# Mutations in an antibody Fv against an SCP2 domain-containing protein

Target, an SCP2 domain-containing protein: MFWSVTTGSYLKLNPTEAVKDPSIFKVARLFKILEGAMQDDKDNLIEKVRGIYCFKVKNSEGKEGMWIINAKTGRGSVVYNGKEKPDVTFIMKDEDVVDLISGKLNPQKAFFQGKIKIQGNMGLALKLTELQKRASTRIEELKAKL

Starting Fv, numbered sequentially along each chain: VH: QVQLQESGPGLVKPSETLSLTCTVSGFSISDSGIHWVRQAPGKGLEWLGVILGSGMPYYNTPFTSRLTISVDTSKNQFSLKLSSVTAADTAVYYCARQDILDNFHWGQGTLVTVSS VL: EIVLTQSPDFQSVTPKEKVTITCRASQSVDDYLHWYQQKPDQSPKLLIKHASTLLSGIPSRFSGSGSGTDFTLTINSLEAEDAATYYCQQLASYPLTFGQGTKLEIK

Modelled complex:
């Protein structure tokens, strides 16, 4: 259902095959770090972005997962298989999302190179740099406490 | 220097296929989107579509059945084919490069007239 | 599809006066709006990107403002060479769309 697009180039949907355990995706931990960074509210990330993002992710084993990132209201949230209606959907491979969130991959360059398919508000793709900055900062903070 | 140059026949007969080439230099195709835009005489600008550096095209809805945009990266050439043309397809056709900072660099345009 | 409506369609202006052209989007485009100048028989020339960023080589008399749905292009002291048609363009979503144009003539 939510993976189905009449003209889309993404995977054929099977709504009964949703993966229950998100930990099989490399990106799952980074999304948890991103949630913590949003809820810290230190940089007013919600006010800068004001968007609801959907990430549709496929791992190297062909398993599919979906995250809803609310960077629009409240203190922000990241919900695996969430039900909020997104303003933009990104369709990507697991390893590319890891590179995107960690700041290794520029969103616009990823789009031109075909590493990211965008549905909906493409302007929100550029605002991913704000999310990248917070996730990268949080990762460095966690490393420093080791 | 970023350069784009459109080329093709100036005259096309109704019902035939309009075929244009955009030859480019001075930038990385993989970091770009190449757009096609047309302008009928005395009218505004109309976006036809884009092809990304990956080769993925996106088309404006009215043109999805008639328009093909493609790339040959070995020749630094982009192609536009518009089938089943009518007089309404008479326009100046532009190619334009969008870089990762959203700068747009335009070719000079080429006039295509659809006439018997 | 996001419709861009420019105002006015046409304006005849005395040199050295201030000119204001507006562009209104049918839904928010945030700041993903460009302004172009087009002279007869020439390709569009990008003046301002992302609503307010003036491109290199464009005279400082040009400025842009706005966000969301309402945008303004301003020419502070009109020069004779500014006679042209001006277009706004949104790049927030496909299909990319242009305003209908504002033709600016010198009195």
């Amino acid at each position: 259902m939510f993976w189905s697009v009449t003209t889309g180039s993404y995977l054929k949907l099977n709504p009964t095959e949703a993966v229950k355990d998100p930990s099989i995706f490399k990106v799952a931990r980074l999304f948890k770090i991103l949630e913590g960074a949003m809820q810290d509210d230190k940089d007013n990330l919600i006010e800068k972005v004001r968007g609801i993002y959907c990430f549709k992710v496929k791992n190297s084993e062909g398993k599919e997962g979906m995250w809803i990132i609310n960077a629009k209201t409240g203190r922000g949230s990241v919900v695996y298989n969430g039900k909020e209606k997104p303003d933009v959907t990104f369709i990507m491979k697991d390893e590319d999302v890891v590179d995107l969130i960690s700041g290794k991959l520029n969103p616009q360059k990823a789009f031109f190179q075909g590493k990211i398919k965008i549905q909906g508000n493409m302007g929100l793709a550029l605002k991913l740099t704000e999310l990248q900055k917070r996730a990268s900062t949080r990762i460095e903070e966690l490393k420093a406490k080791l | 220097q970023v350069q784009l140059q459109e080329s093709g026949p100036g005259l096309v007969k109704p019902s035939e296929t309009l075929s244009l080439t955009c030859t480019v230099s001075g930038f990385s195709i993989s970091d770009s989107g190449i757009h096609w835009v047309r302008q009928a005489p005395g009218k505004g600008l109309e976006w036809l579509g884009v092809i990304l550096g990956s080769g993925m095209p996106y088309y404006n809805t009215p043109f999805t059945s008639r328009l093909t945009i493609s790339v040959d990266t070995s020749k630094n050439q982009f192609s536009l084919k518009l089938s089943s043309v009518t007089a309404a397809d008479t326009a100046v056709y532009y190619c334009a490069r969008q870089d990762i900072l959203d700068n747009f660099h335009w070719g000079q345009g080429t006039l295509v007239t659809v006439s018997s | 599809e996001i419709v861009l409506t420019q105002s006015p369609d046409f304006q005849s202006v005395t040199p050295k006066e201030k000119v204001t052209i507006t562009c209104r989007a049918s839904q928010s485009v945030d700041d993903y709006l460009h302004w172009y100048q087009q002279k007869p028989d020439q390709s569009p020339k990008l003046l301002i990107k992302h609503a307010s960023t003036l491109l290199s080589g464009i005279p400082s008399r040009f400025s842009g403002s706005g966000s969301g749905t309402d945008f303004t292009l301003t020419i502070n002291s009109l020069e004779a060479e500014d006679a042209a048609t001006y277009y706004c363009q949104q790049l927030a979503s496909y299909p990319l769309t242009f305003g209908q144009g504002t033709k600016l003539e010198i009195k």

All structures and binding effects described here were predicted by computation, and none was measured.

## Round 1: heavy D99L

Predicted affinity fell with heavy D99L, in CDR-H3. The aspartate had only grazed target Q108 and F112, yet the leucine variant could not be placed with confidence. Such faint contacts did not explain the loss, and the starting design remained the baseline.

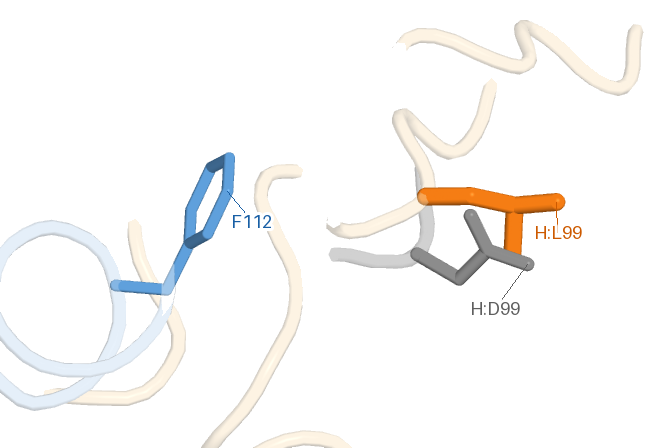
Heavy D99L near target F112, with the old side chain in gray, the new one in orange and the target in blue. These views use one predicted model apiece and draw its polar contacts as dashes; the text counts only contacts that most of the models share.

## Round 2: light S93F

Light S93F, in CDR-L3, was predicted to strengthen binding and was carried forward. The serine had scarcely reached target M122, whereas phenylalanine lay against target G120 and N121. Glycine leaves its backbone exposed, so this loop may have suited a flat ring well enough to outweigh the lost packing between heavy Y58 and target F111.

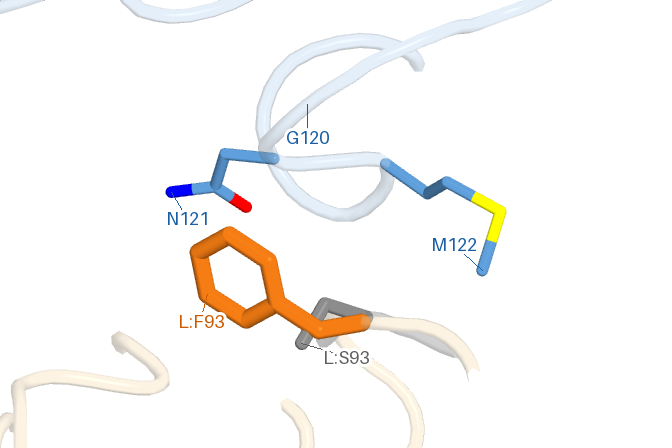
Light S93F with target G120, N121 and M122.

## Round 3: light L96G

Light L96G, also in CDR-L3, ranked better and joined the baseline. Neither residue made steady contact with the target, so the effect was probably indirect. Elsewhere, light D30 gained a hydrogen bond to target N121 and light H50 settled against target L126. Light Y32 lost its hydrogen bond to the backbone of target G123, and light Y94 its packing against target F111.

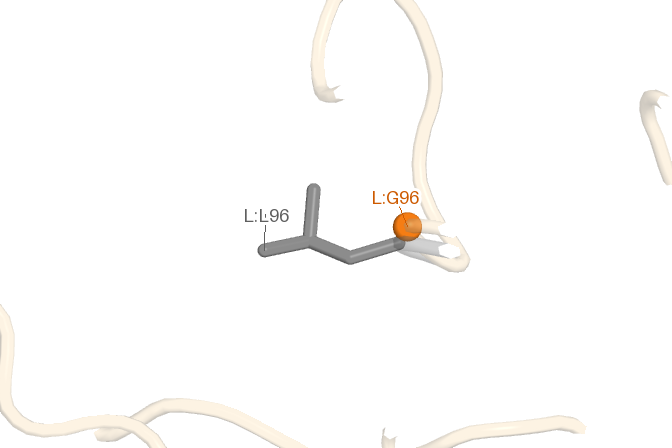
Light L96G, with no target residue close enough to be drawn.

## Round 4: light F93N

Light F93N brought a predicted loss, and phenylalanine was kept. Where the ring had rested on target G120 and N121, asparagine merely brushed those residues and M122. A smaller, polar side chain apparently covered this loop less well.

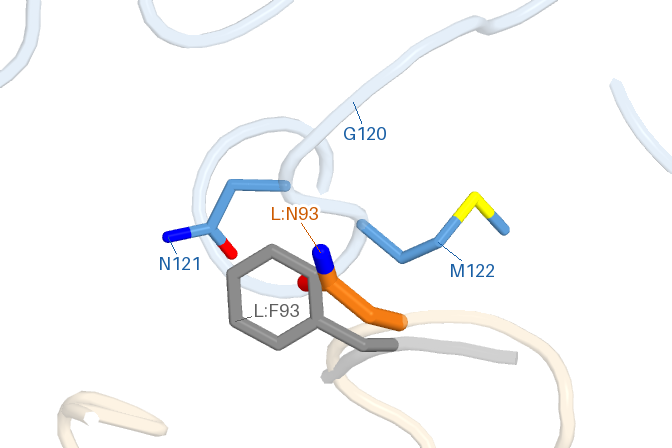
Light F93N beside target G120, N121 and M122.

## Round 5: heavy S32K

Heavy S32K, in CDR-H1, ranked far worse and was discarded. The serine had made only marginal contact with target F112, and no reliable binding arrangement emerged for the lysine variant. A long, charged side chain may have been hard to accommodate so near that aromatic ring.

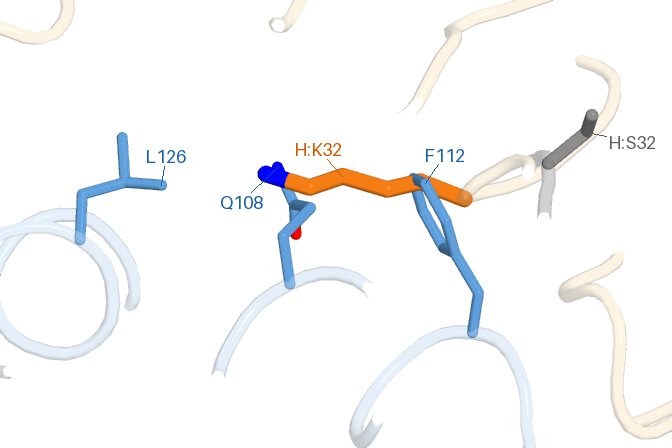
Heavy S32K laid onto the baseline pose, with target Q108, F112 and L126.

## Round 6: heavy L52G

With heavy L52G, in CDR-H2, the Fv was predicted to bind more weakly, so leucine stayed. It had packed against target F111 and F112, while glycine kept only a trace of contact with F112. Heavy D31 also exchanged its hydrogen bond to target Q113 for a salt bridge with target K109, which seemingly did not make up for the missing hydrophobic packing.

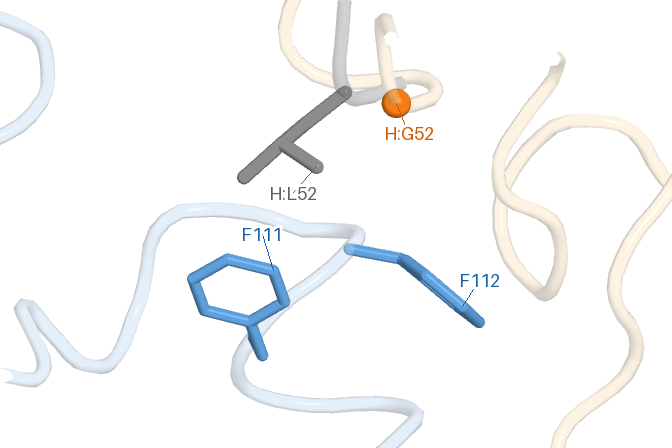
Heavy L52G with target F111 and F112.

## Round 7: light F93S

Predicted affinity fell sharply with the reversion light F93S, which was not adopted. Serine held no steady target contact in place of the ring's packing on target G120 and N121, again suggesting that covering this loop mattered. The loss exceeded the gain in round 2, perhaps because the baseline now contained light G96.

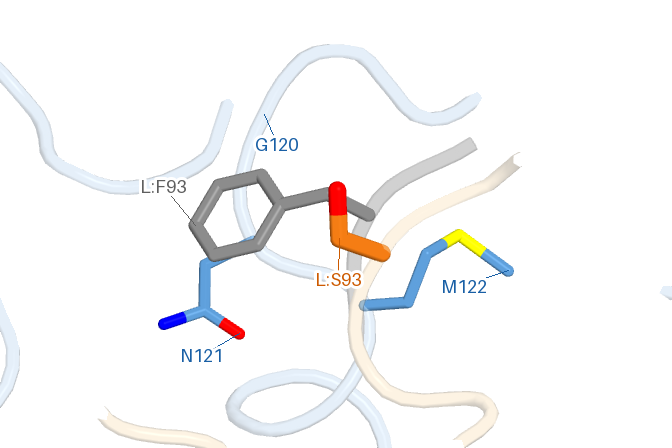
Light F93S near target G120, N121 and M122.

## Round 8: heavy D102V

Heavy D102V, in CDR-H3, was predicted to weaken binding greatly, and the baseline stood. The aspartate had formed a hydrogen bond with target Q108, which the nonpolar side chain of valine cannot do. That offered a plausible cause, although the variant's placement was too uncertain to confirm it.

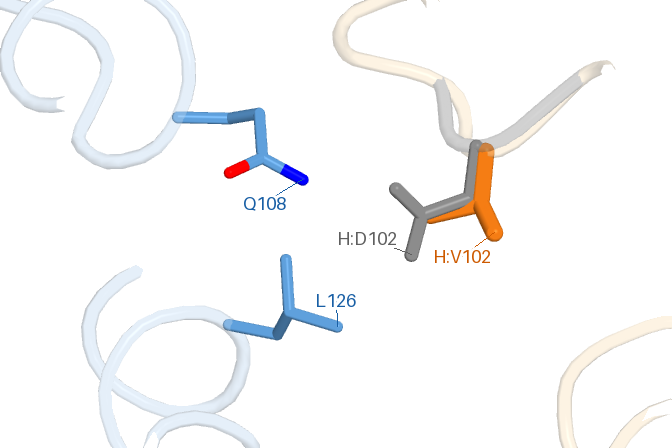
Heavy D102V superimposed on the baseline pose, with target Q108 and L126.

## Round 9: heavy S54I

A large predicted loss followed heavy S54I, in CDR-H2, and the mutation was dropped. The serine had lain against target Q113 while its backbone hydrogen-bonded to that of target F112. The isoleucine variant yielded no dependable model of the complex, possibly because a bulky, branched side chain obstructed this close approach.

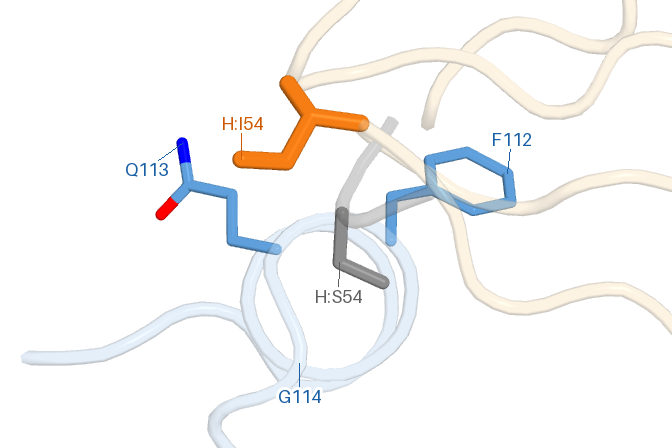
Heavy S54I laid onto the baseline pose, with target F112, Q113 and G114.

## Round 10: light D30L

Predicted affinity rose with light D30L, in CDR-L1, and this variant became the baseline. The aspartate's hydrogen bond to target N121 gave way to leucine packing across target N121, G123 and L124, a patch that appeared to suit a nonpolar side chain. Target N121 still had a polar partner through a new backbone hydrogen bond with light S28. Light Y94 regained its contact with target F111, while heavy D31 ceased to pack against target K109.

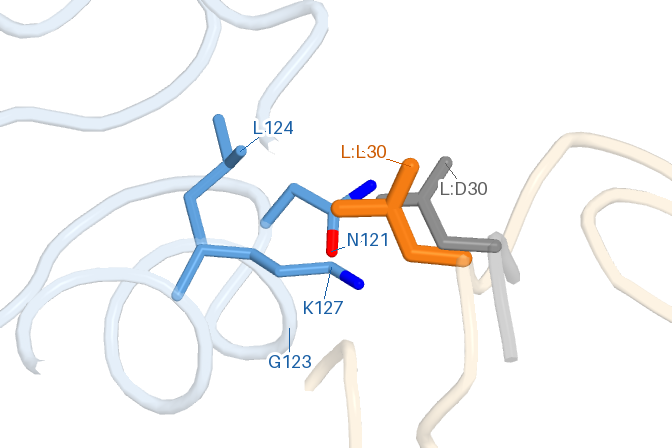
Light D30L with target N121, G123, L124 and K127.

## Round 11: heavy G53E

The variant carrying heavy G53E, in CDR-H2, was predicted to bind much more weakly and was set aside. Glycine had shared a backbone-to-backbone hydrogen bond with target F112, and with glutamate the Fv could not be positioned reliably. The closely paired backbones probably left little room for a large, charged side chain.

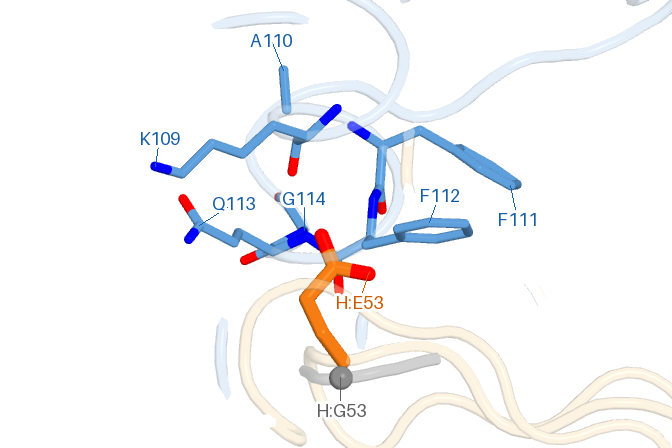
Heavy G53E overlaid on the baseline pose, with target K109 through G114.

## Round 12: light Y32W

Light Y32W, in CDR-L1, ranked worse, so tyrosine was retained. Both rings lay against target M122, G123 and L126, and the larger one found no new partner. Elsewhere, heavy D31 recovered its packing against target K109, but heavy D102 lost its hydrogen bond to target Q108, which may have accounted for the decline.

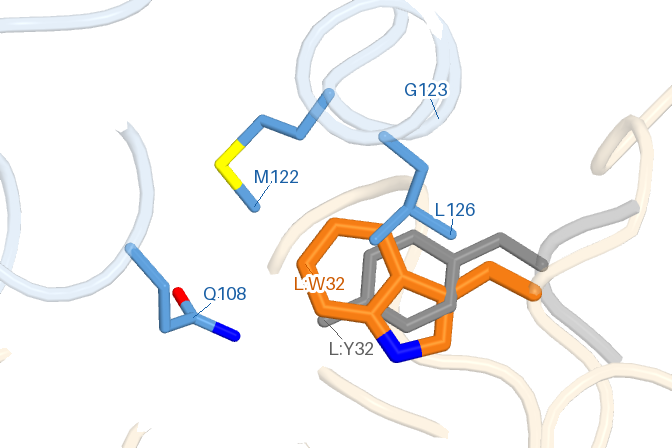
Light Y32W among target Q108, M122, G123 and L126.

## Round 13: light A92M

Light A92M, in CDR-L3, caused a steep fall in predicted affinity and was not kept. Alanine had hydrogen-bonded to target M122, backbone to backbone. Methionine made that bond with target G123 instead and packed against it, and the pose shifted. Heavy Y58 regained contact with target F111, but light S28 lost its bond to target N121, and light L30 its packing on target N121 and G123. The longer side chain seemed to have pushed the light chain out of register.

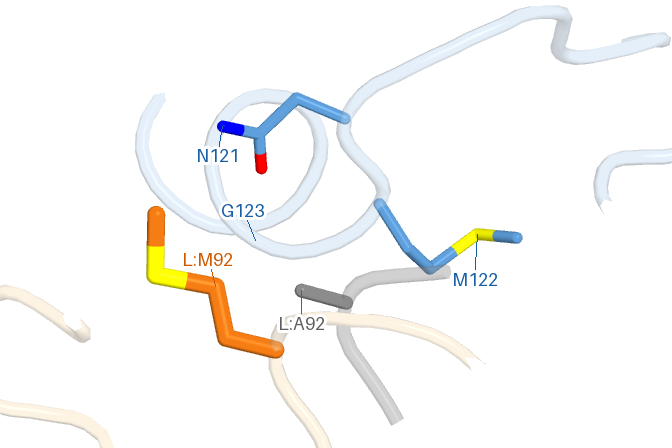
Light A92M beside target N121, M122 and G123.

## Round 14: heavy G53P

Heavy G53P ranked far worse, leaving the baseline unchanged. Proline rested against target F112 but lost glycine's backbone hydrogen bond to it, plausibly because proline lacks an amide hydrogen and restricts the loop's shape. Target Q113 lost both its hydrogen bond with heavy D31 and its packing with heavy S54, and light Y94 parted from target F111.

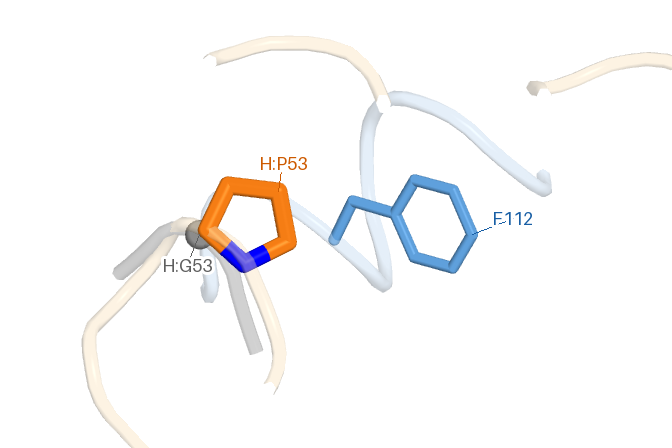
Heavy G53P with target F112.

## Light D30L/S93F/L96G

The best design carried light D30L/S93F/L96G and an unchanged heavy chain. It ranked far better than the starting Fv, and its interface was predicted with confidence.

Final sequence: VH: QVQLQESGPGLVKPSETLSLTCTVSGFSISDSGIHWVRQAPGKGLEWLGVILGSGMPYYNTPFTSRLTISVDTSKNQFSLKLSSVTAADTAVYYCARQDILDNFHWGQGTLVTVSS VL: EIVLTQSPDFQSVTPKEKVTITCRASQSVLDYLHWYQQKPDQSPKLLIKHASTLLSGIPSRFSGSGSGTDFTLTINSLEAEDAATYYCQQLAFYPGTFGQGTKLEIK

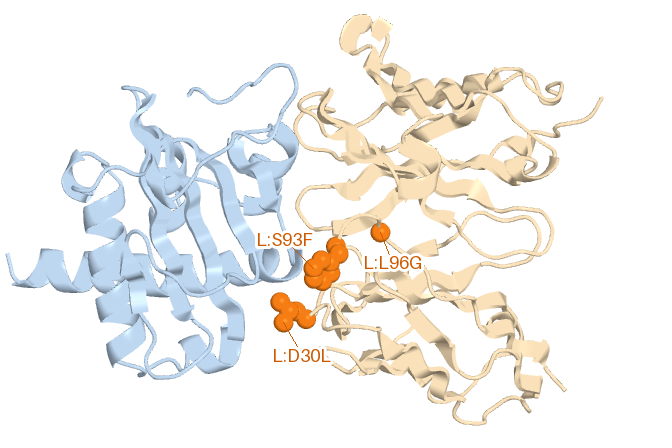
The whole final complex, with the target in pale blue, the binder in pale orange and the side chains that differ from the start as orange spheres.

## What the predictions favored

Along the target helix bearing Q108 to Q113, the predictions favored hydrophobic packing framed by hydrogen bonds. Heavy L52, Q98 and I100 and light Y94 together covered target F111 and F112, while heavy D31 and D102 bonded to target Q113 and Q108, respectively. Small residues, heavy G53 and S54, were preferred where the backbones paired.

Across target G120 to K127, they favored an aromatic ring at light 93, leucine over aspartate at light 30, tyrosine over tryptophan at light 32 and a compact alanine at light 92. Light H50 packed against target L126, and light D31 formed a salt bridge with target K127, though neither was varied. Away from direct contact, glycine was preferred to leucine at light 96.

The changes to avoid, on these predictions, were added bulk at heavy 32, 53 or 54 or light 92, removal of the packing side chains at heavy 52 or light 93, and hydrophobic replacement of heavy D99 or D102.